Changing an antibody Fv against a phenylacetic acid degradation protein

The surface this binder covers is a patch of loops and neighbouring strands, rich in arginine and lysine, with some glutamates and an exposed phenylalanine. It belongs to a phenylacetic acid degradation protein from Hyphomonadaceae. Every structure and binding effect described here is computed, and none is measured.

Target sequence: MTAMTARVRFDGRQEFANPAGYVQGGFLSAMLDDTMGMLAAVKMKGRAMPSTIDLHTTFVRPVRVGEIEVAARIRNVGRQIIFADAVLFDKRGKEAARSLASLAINPMKAPAK

Starting antibody Fv: VH: QVQLKQSDAELVKPGASVKISCKASGYSYDDEVIHWVKQKPEQGLDWIGYINVSKGYVKYNEKFKDKVTLTADKSSSTASMHLNSLTSEDSAVYFCKRYEDDVPYWGQGTTLTVSS VL: DILMTQSHKFMSTSVGDRVSITCKASQDIYDDLAWYQQKPGRSPKVLIYSASKRHTGVPDRFTGSGSGTDFTLTISNVQSEDLTDYFCQQDHVLPMTFGVGTKLELK

The predicted pose of the binder on its target:
């Protein structure tokens, strides 16, 4: 794993799912957004707090309860905007969702030295 | 029906490396994922990992991460498993498998024998 | 890792009998369980997926039941070709894990 990528494992529990055992899309989107946001924060090394401006999620397969993995990547870092993408994999390694995001670079208080 | 055809049995010396291949036929263009499983006599089965061919994404069982490298060639619909630094503990039958929806399909297996 | 336990390594039966093979998961795997038959020298053949769904071409005498942690493969009217190995597999979380198997033998 590098500062340009991250992989995060999530438990797709029944609490996130409908009665048929399929994880609701809103929770999948949150997993994707959380992973890209975490990666962006790591990339900024505490100098900025990224905040999501746009999140565009495409759902390609239903996701059953079980293991979920999200792989996120920084696409580029502009002066004011970080662009990232991510793919969500189901428990069998199939792509089930993907996202594109832009995150505002919000200058933070400088770390005390 | 998707069929998985694996490469022929291998007899190799300790310390060598080997490549076992798995070719998919009956075409699935979407998000092909090949899983690998090791079966030793009397020890049951161990999941090695998977490769998502279209995304190039690989996941390893921690137990095998230093032994195995998974690769794939989308143009030939072939996944390969590379085993390094072979010892007698690597002697086993190796299977590739994939899912069509919820149904698992297995290759015929490749026997690897590591012998002095 | 999820431990899959098949409590009987061997089970004795007669042709025509009903036999039940059990598999226990160390944690809730919902219905993410498959049952396989494996003959010597062959690859595993899936019988049941998603705990209870019979794969196409598998005879009606094979039924899967259970959910959560306790699962059963029932073979009614056992045939001579059924006297072989059976094991379960979970794919709820990675690594996927397998039972050690139950060998069904002639009494």
């Amino acid at each position: 794993m590098t500062a340009m990528t991250a992989r995060v494992r999530f438990d797709g529990r029944q609490e996130f799912a409908n009665p048929a055992g399929y994880v609701q899309g809103g929770f999948l989107s949150a997993m994707l957004d959380d992973t890209m946001g975490m990666l962006a924060a790591v990339k900024m090394k505490g100098r900025a707090m990224p905040s999501t401006i746009d999140l565009h999620t495409t759902f390609v397969r239903p996701v059953r309860v079980g293991e979920i993995e999200v792989a996120a990547r920084i696409r580029n870092v502009g002066r004011q905007i970080i662009f990232a993408d991510a793919v969500l994999f189901d428990k069998r390694g199939k792509e089930a969702a993907r996202s594109l995001a832009s995150l505002a670079i919000n200058p933070m208080k400088a770390p005390a030295k | 029906q998707v069929q998985l055809k694996q490469s022929d049995a291998e007899l190799v010396k300790p310390g060598a490396s080997v490549k076992i291949s798995c070719k998919a036929s009956g075409y699935s263009y979407d998000d092909e994922v090949i899983h690998w499983v090791k079966q030793k006599p009397e020890q049951g089965l161990d999941w090695i990992g998977y490769i998502n061919v279209s995304k190039g994404y690989v996941k390893y069982n921690e137990k095998f991460k230093d032994k195995v490298t998974l690769t794939a060639d989308k143009s030939s619909s072939t996944a390969s498993m590379h085993l390094n630094s072979l010892t007698s503990e690597d002697s086993a039958v190796y299977f590739c498998k994939r899912y069509e929806d919820d149904v698992p399909y297995w290759g015929q297996g490749t026997t690897l024998t590591v012998s002095s | 890792d999820i431990l899959m336990t098949q409590s009987h390594k061997f089970m004795s039966t007669s042709v025509g009998d009903r036999v039940s093979i059990t598999c226990k998961a160390s944690q809730d795997i919902y219905d993410d369980l498959a049952w396989y038959q494996q003959k010597p020298g062959r690859s595993p053949k899936v019988l049941i997926y998603s705990a209870s769904k019979r794969h196409t071409g598998v005879p009606d005498r094979f039924t899967g039941s259970g959910s959560g942690t306790d699962f059963t493969l029932t073979i009614s009217n056992v045939q001579s070709e059924d006297l072989t190995d059976y094991f379960c597999q979970q794919d709820h979380v990675l690594p996927m894990t397998f039972g050690v198997g139950t060998k069904l033998e002639l009494k």

Binder residues carry H: for the heavy chain or L: for the light chain, and unprefixed residues are the target's. Numbering runs sequentially along each chain and follows no antibody scheme. Each design is made from, and compared with, the reference: the best design so far, initially the starting Fv.

Design 1. H:Asn52, in CDR-H2, hydrogen-bonds to the backbone of Gly93. What does H:N52T do to predicted binding? Result: It impairs it, so the reference stands. Threonine only grazes Phe89 and Gly93, and H:Tyr50, H:Lys55 and H:Tyr57 each lose some packing. The shorter, branched side chain probably cannot reach the backbone as the amide does.

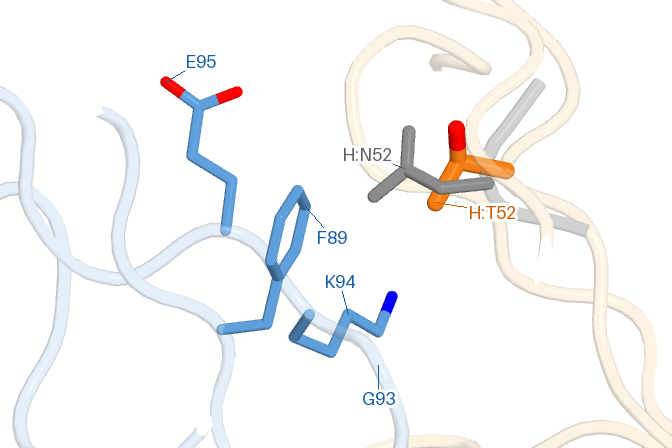
H:N52T beside Phe89, Gly93, Lys94 and Glu95, with the old side chain gray, the new one orange and target residues blue. These views use one predicted model apiece and draw its polar contacts as dashes; the description keeps to bonds found in a majority of the models.

Design 2. H:Tyr50, also in CDR-H2, lies against Arg92 and Gly93. Does H:Y50D strengthen or weaken the modelled complex? Result: It weakens it greatly and is discarded. No reliable pose emerges, so there are no new contacts to read. A small charged group is presumably a poor substitute for a broad ring, even near an arginine.

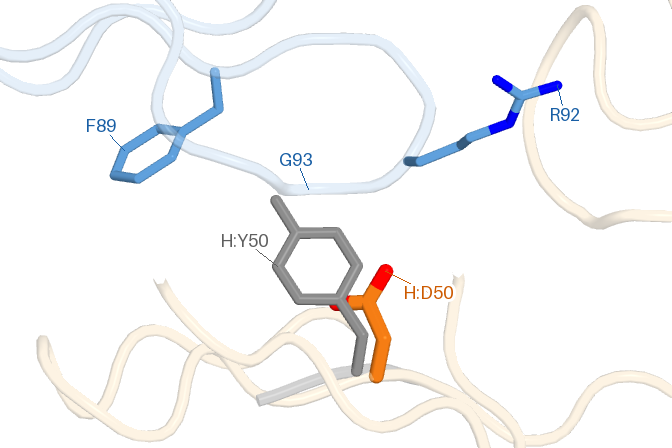
H:Y50D with Phe89, Arg92 and Gly93.

Design 3. Assume H:Y50L replaces that same ring on Arg92 and Gly93. Is binding predicted to drop? Result: Yes, sharply, and tyrosine stays. Leucine touches Gly93 but not Arg92. H:Lys59 gains a salt bridge to Glu67, but H:Tyr99 loses its backbone hydrogen bond to Lys94 and L:Val93 its packing on Glu67. In this reference, the ring's contact with Arg92 seems to help seat the binder.

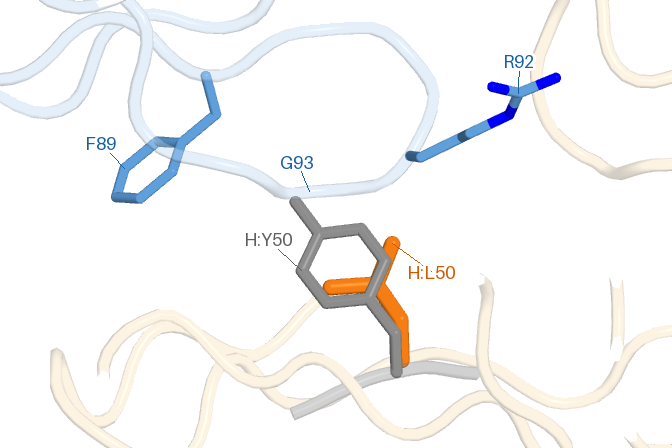
H:Y50L with Phe89, Arg92 and Gly93.

Design 4. H:Tyr57, in CDR-H2, rests on Arg7, Glu69 and Phe89 and hydrogen-bonds to Glu69. After H:Y57V, is the binder expected to attach better? Result: No, about as before, and the reference is unchanged. Valine keeps only the Phe89 contact, while H:Asp30 picks up Arg61 and Lys94. Either those gains offset the losses, or a hydrophobic touch on Phe89 is enough here.

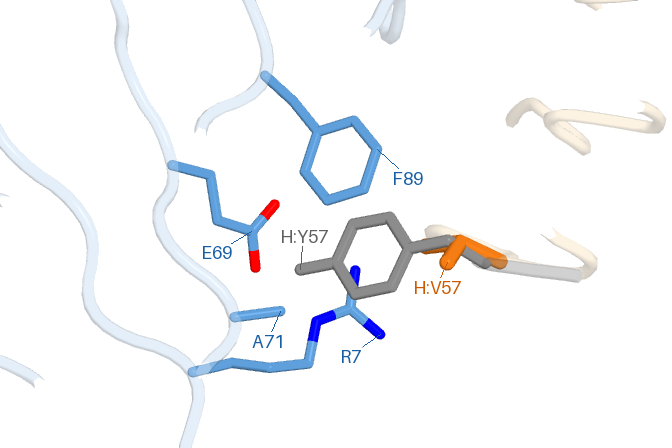
H:Y57V with Arg7, Glu69, Ala71 and Phe89.

Design 5. H:Tyr99, in CDR-H3, packs against Arg92, and its backbone hydrogen-bonds to Lys94. Is H:Y99R likely to harm binding? Result: Yes, the predicted harm is large, and the change is dropped. The complex has no dependable pose. A plausible cause is that a positive charge, facing Arg92 and near Lys94, replaces aromatic packing with repulsion.

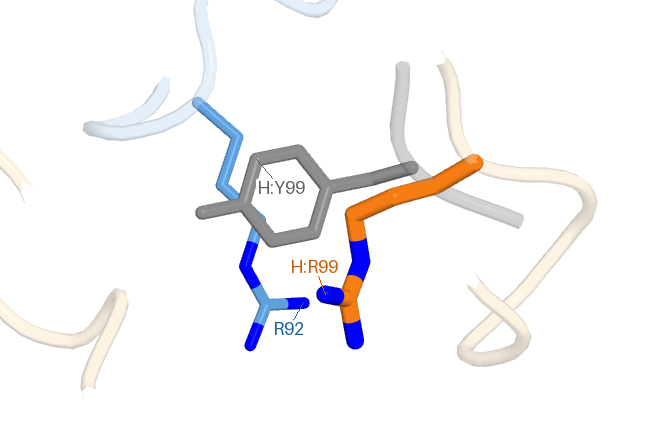
H:Y99R with Arg92.

Design 6. L:Leu94, in CDR-L3, packs on Glu67 and bonds to it through its own backbone. How does L:L94Q affect computed binding? Result: It enhances it, giving a new reference. Glutamine keeps both contacts and adds a hydrogen bond to the Lys91 backbone. Elsewhere, H:Asp30 forms salt bridges with Arg61 and Lys94, and H:Tyr50 comes off Arg92. This polar pocket probably suits a side chain that can hydrogen-bond, which leucine's cannot.

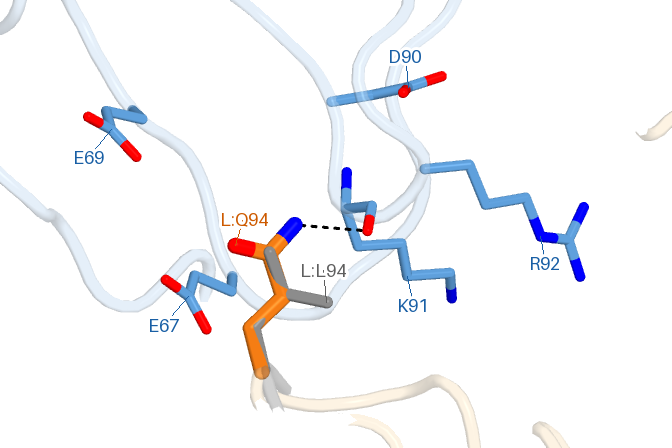
L:L94Q with Glu67, Glu69, Asp90, Lys91 and Arg92.

Design 7. In this reference, H:Tyr50 packs only on Gly93. Does H:Y50L now strengthen or weaken the predicted complex? Result: It does neither and is not adopted. Leucine preserves the Gly93 contact. The contrast with design 3 suggests that the ring matters less when it is not resting on Arg92: the cost of a change depends on its background.

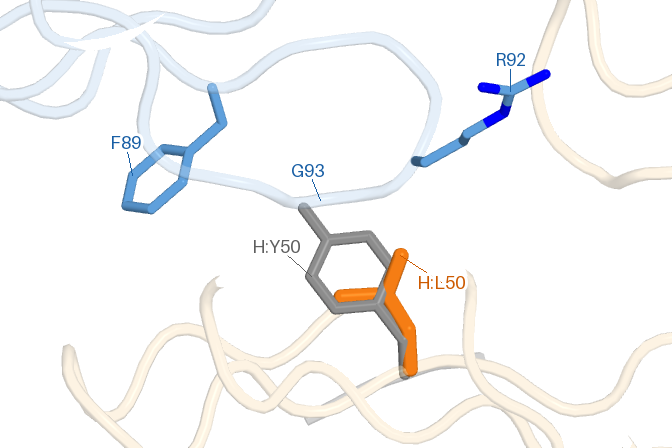
H:Y50L in the L:L94Q background, with Phe89, Arg92 and Gly93.

Design 8. In CDR-H1, H:Asp31 packs on Lys94 and hydrogen-bonds to the backbone of Glu95, despite their like charges. H:His35 packs on Arg92 and bonds to its backbone. H:Asp101, in CDR-H3, brushes Arg92 and Lys94. Assume H:D31A, H:H35L and H:D101E are introduced together. Is binding predicted to fall? Result: Yes, and the set is rejected. Alanine and leucine make no lasting contact, while H:Glu101 gains a backbone hydrogen bond to Arg92. The lost polar contacts may outweigh that gain, but no single change can be blamed.

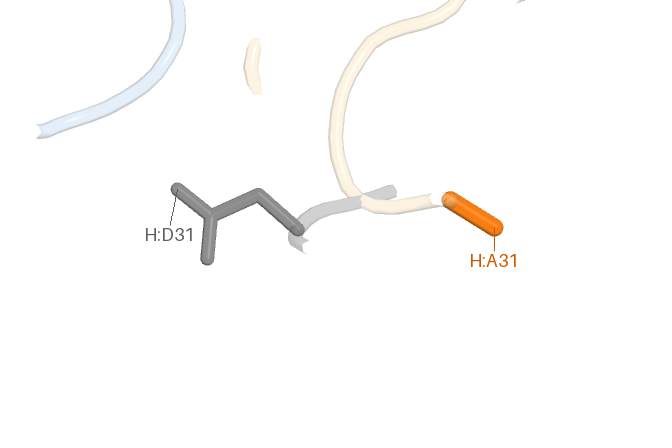
H:D31A, with the old binder laid onto the new pose and no target residue close enough to draw.

Design 9. H:Asp30, in CDR-H1, forms salt bridges with Arg61 and Lys94 and packs on the latter. Is attachment expected to improve after H:D30W? Result: No, it stays about level, and aspartate remains. Tryptophan finds no stable partner, and H:Asp31 loses its bond to Glu95. These salt bridges apparently add little, perhaps because water competes for the charges.

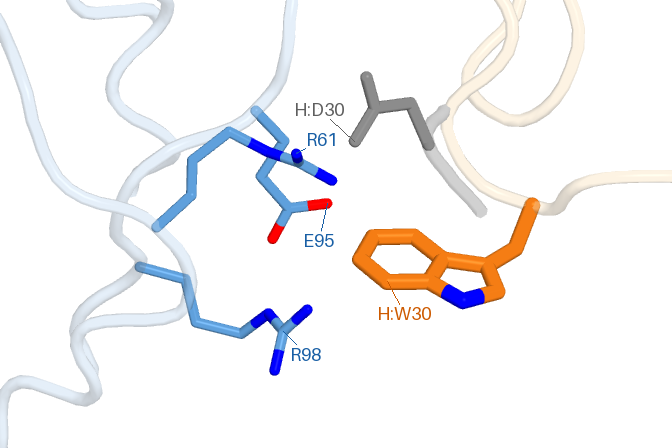
H:D30W near Arg61, Glu95 and Arg98, with the old binder laid onto the new pose.

Design 10. H:Asp102, in CDR-H3, makes a salt bridge with Arg92. Is H:D102E likely to be harmful to binding? Result: No, it is predicted to be neutral, and the reference holds. The longer glutamate merely skims Tyr22, Arg64 and Arg92. Keeping a negative charge nearby may suffice without the direct bridge.

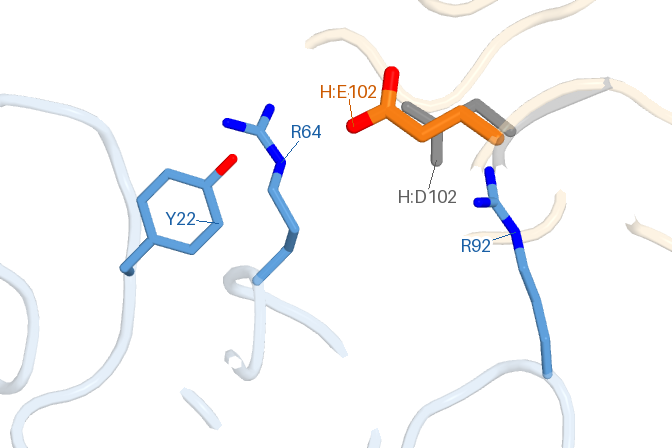
H:D102E with Tyr22, Arg64 and Arg92.

Design 11. H:Glu32, in CDR-H1, has no persistent target contact. In CDR-L3, L:Val93 grazes Arg9 and Glu67, while L:Gln94 holds Glu67 and the Lys91 backbone. What do H:E32L, L:V93Q and L:Q94N together do to modelled binding? Result: They enhance it, and all three enter the reference. H:Leu32 makes no steady contact, L:Gln93 brushes Glu67, and L:Met96 loses its packing on Arg92. L:Asn94 keeps glutamine's contacts and adds another hydrogen bond to Glu67. That bond may help, but the three changes cannot be credited separately.

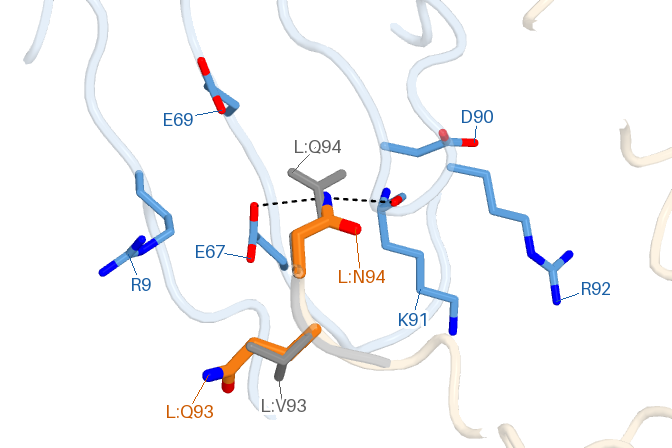
L:Q94N and L:V93Q with Arg9, Glu67, Glu69, Asp90, Lys91 and Arg92.

Design 12. L:Met96, in CDR-L3, now only skims Lys91 and Arg92. Does L:M96Q strengthen or weaken the computed complex? Result: It strengthens it, and this design becomes the reference. Glutamine has no lasting contact with the target, so the contacts do not explain the gain.

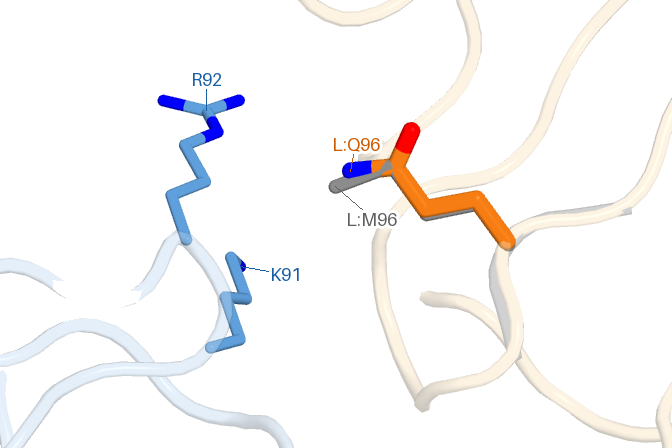
L:M96Q with Lys91 and Arg92.

Design 13. H:Val33, in CDR-H1, sits against Gly93 and Lys94. With H:V33Y, is binding predicted to drop? Result: Yes, steeply, so valine stays. Tyrosine keeps the packing and even hydrogen-bonds to the backbones of Gly93 and Glu95. However, H:Asp31 and H:Lys55 lose contacts with Glu95, and H:Tyr57 its packing on Glu69. The bulky ring probably displaces its neighbours, costing more than its new bonds return.

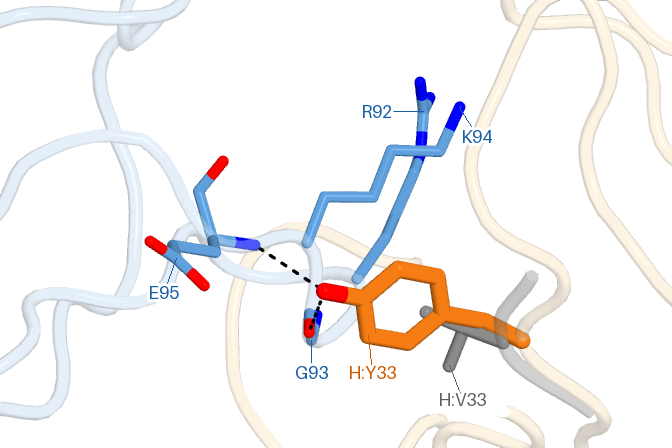
H:V33Y with Arg92, Gly93, Lys94 and Glu95.

Design 14. H:Asp30 packs on Arg61 and Lys94 and pairs with both charges. After H:D30E, is the binder expected to attach better? Result: No, much as before, and the change is set aside. Glutamate retains both salt bridges and the packing on Lys94. Together with design 9, this suggests a tolerant position.

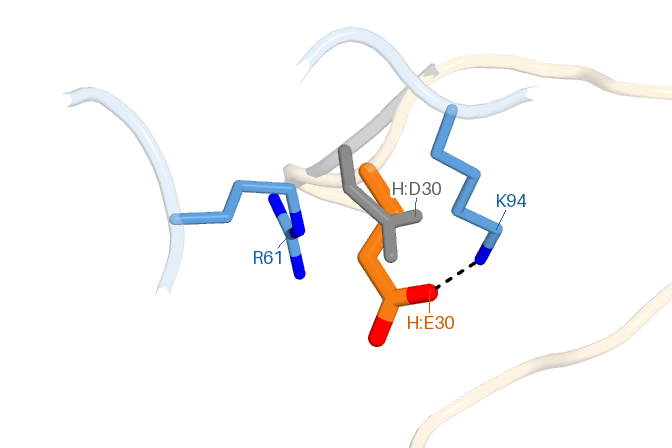
H:D30E with Arg61 and Lys94.

Design 15. Return to H:Val33, packed on Gly93 and Lys94. Is H:V33E likely to hurt binding? Result: No, the predicted effect is neutral, and the reference stands. Glutamate keeps the packing and forms a salt bridge with Lys94, but H:Asp30 loses its own hold on that lysine. H:Asn52 gains contact with Phe89, and H:Arg98 comes near the like charge of Lys94. The slimmer side chain seems to fit where tyrosine does not, while merely trading one bridge for another.

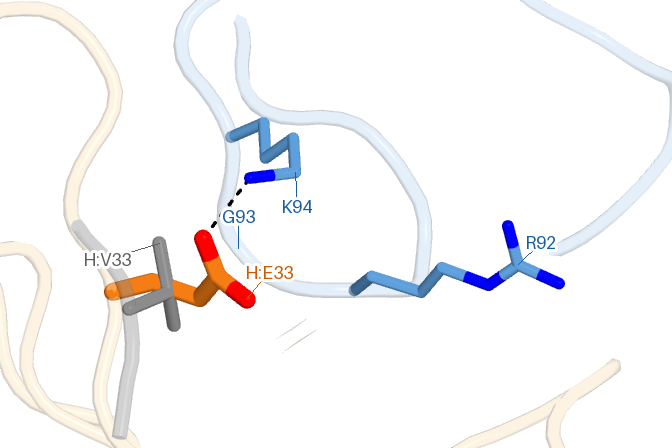
H:V33E with Arg92, Gly93 and Lys94.

Design 16. L:Asn94 packs on Glu67, bonds to it by backbone and side chain, and bonds to the Lys91 backbone. How does L:N94T alter predicted binding? Result: It leaves it about unchanged, and asparagine is retained. Threonine keeps the Glu67 contacts, loses the Lys91 bond and gains a backbone hydrogen bond to Arg9. H:Lys59 now packs on Glu69, and L:Gln93 on Glu67. Different polar side chains seem able to serve here.

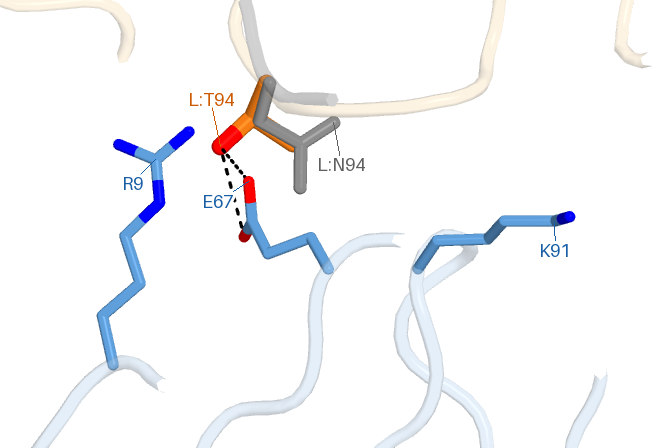
L:N94T with Arg9, Glu67 and Lys91.

The best design overall is design 12, which differs from the start by H:E32L, L:V93Q, L:L94N and L:M96Q. It is predicted to bind far better than the starting Fv, with a confidently modelled interface.

Final sequence: VH: QVQLKQSDAELVKPGASVKISCKASGYSYDDLVIHWVKQKPEQGLDWIGYINVSKGYVKYNEKFKDKVTLTADKSSSTASMHLNSLTSEDSAVYFCKRYEDDVPYWGQGTTLTVSS VL: DILMTQSHKFMSTSVGDRVSITCKASQDIYDDLAWYQQKPGRSPKVLIYSASKRHTGVPDRFTGSGSGTDFTLTISNVQSEDLTDYFCQQDHQNPQTFGVGTKLELK

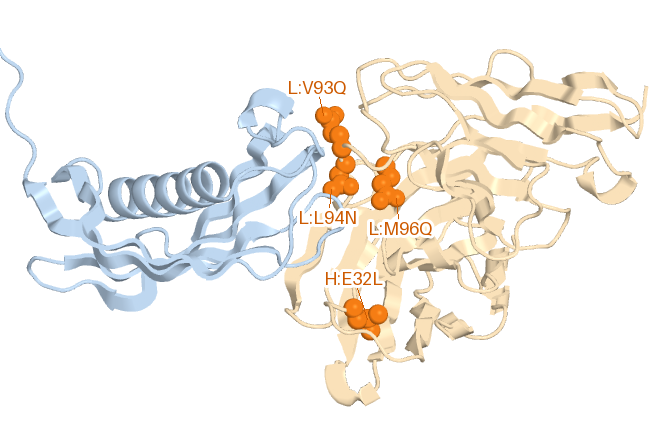
The whole final complex, with the target pale blue, the binder pale orange and the side chains that differ from the start as orange spheres.

What does this target want from a binder? The predictions favor a close fit around the loop from Lys91 to Glu95. Arg92 is its centre, packed by H:Tyr99, H:Tyr50 and H:His35 and paired with H:Asp102 and L:Asp91. They favor keeping those rings, although the need for H:Tyr50 depends on the background, along with the amide of H:Asn52 and a side chain slimmer than tyrosine at H:33.

Beside Glu67, they favor a polar hydrogen-bonding residue at L:94, with asparagine and threonine about equal. Glutamine is preferred to methionine at L:96, for reasons the contacts leave open. H:30, H:57 and H:102 tolerate the substitutions tried.

The predictions argue against a positive charge at H:99, aspartate at H:50, threonine at H:52, a bulky ring at H:33, and the combination that strips the polar side chains from H:31 and H:35. A new hydrogen bond or salt bridge is no promise of better predicted binding when neighbouring residues give up theirs.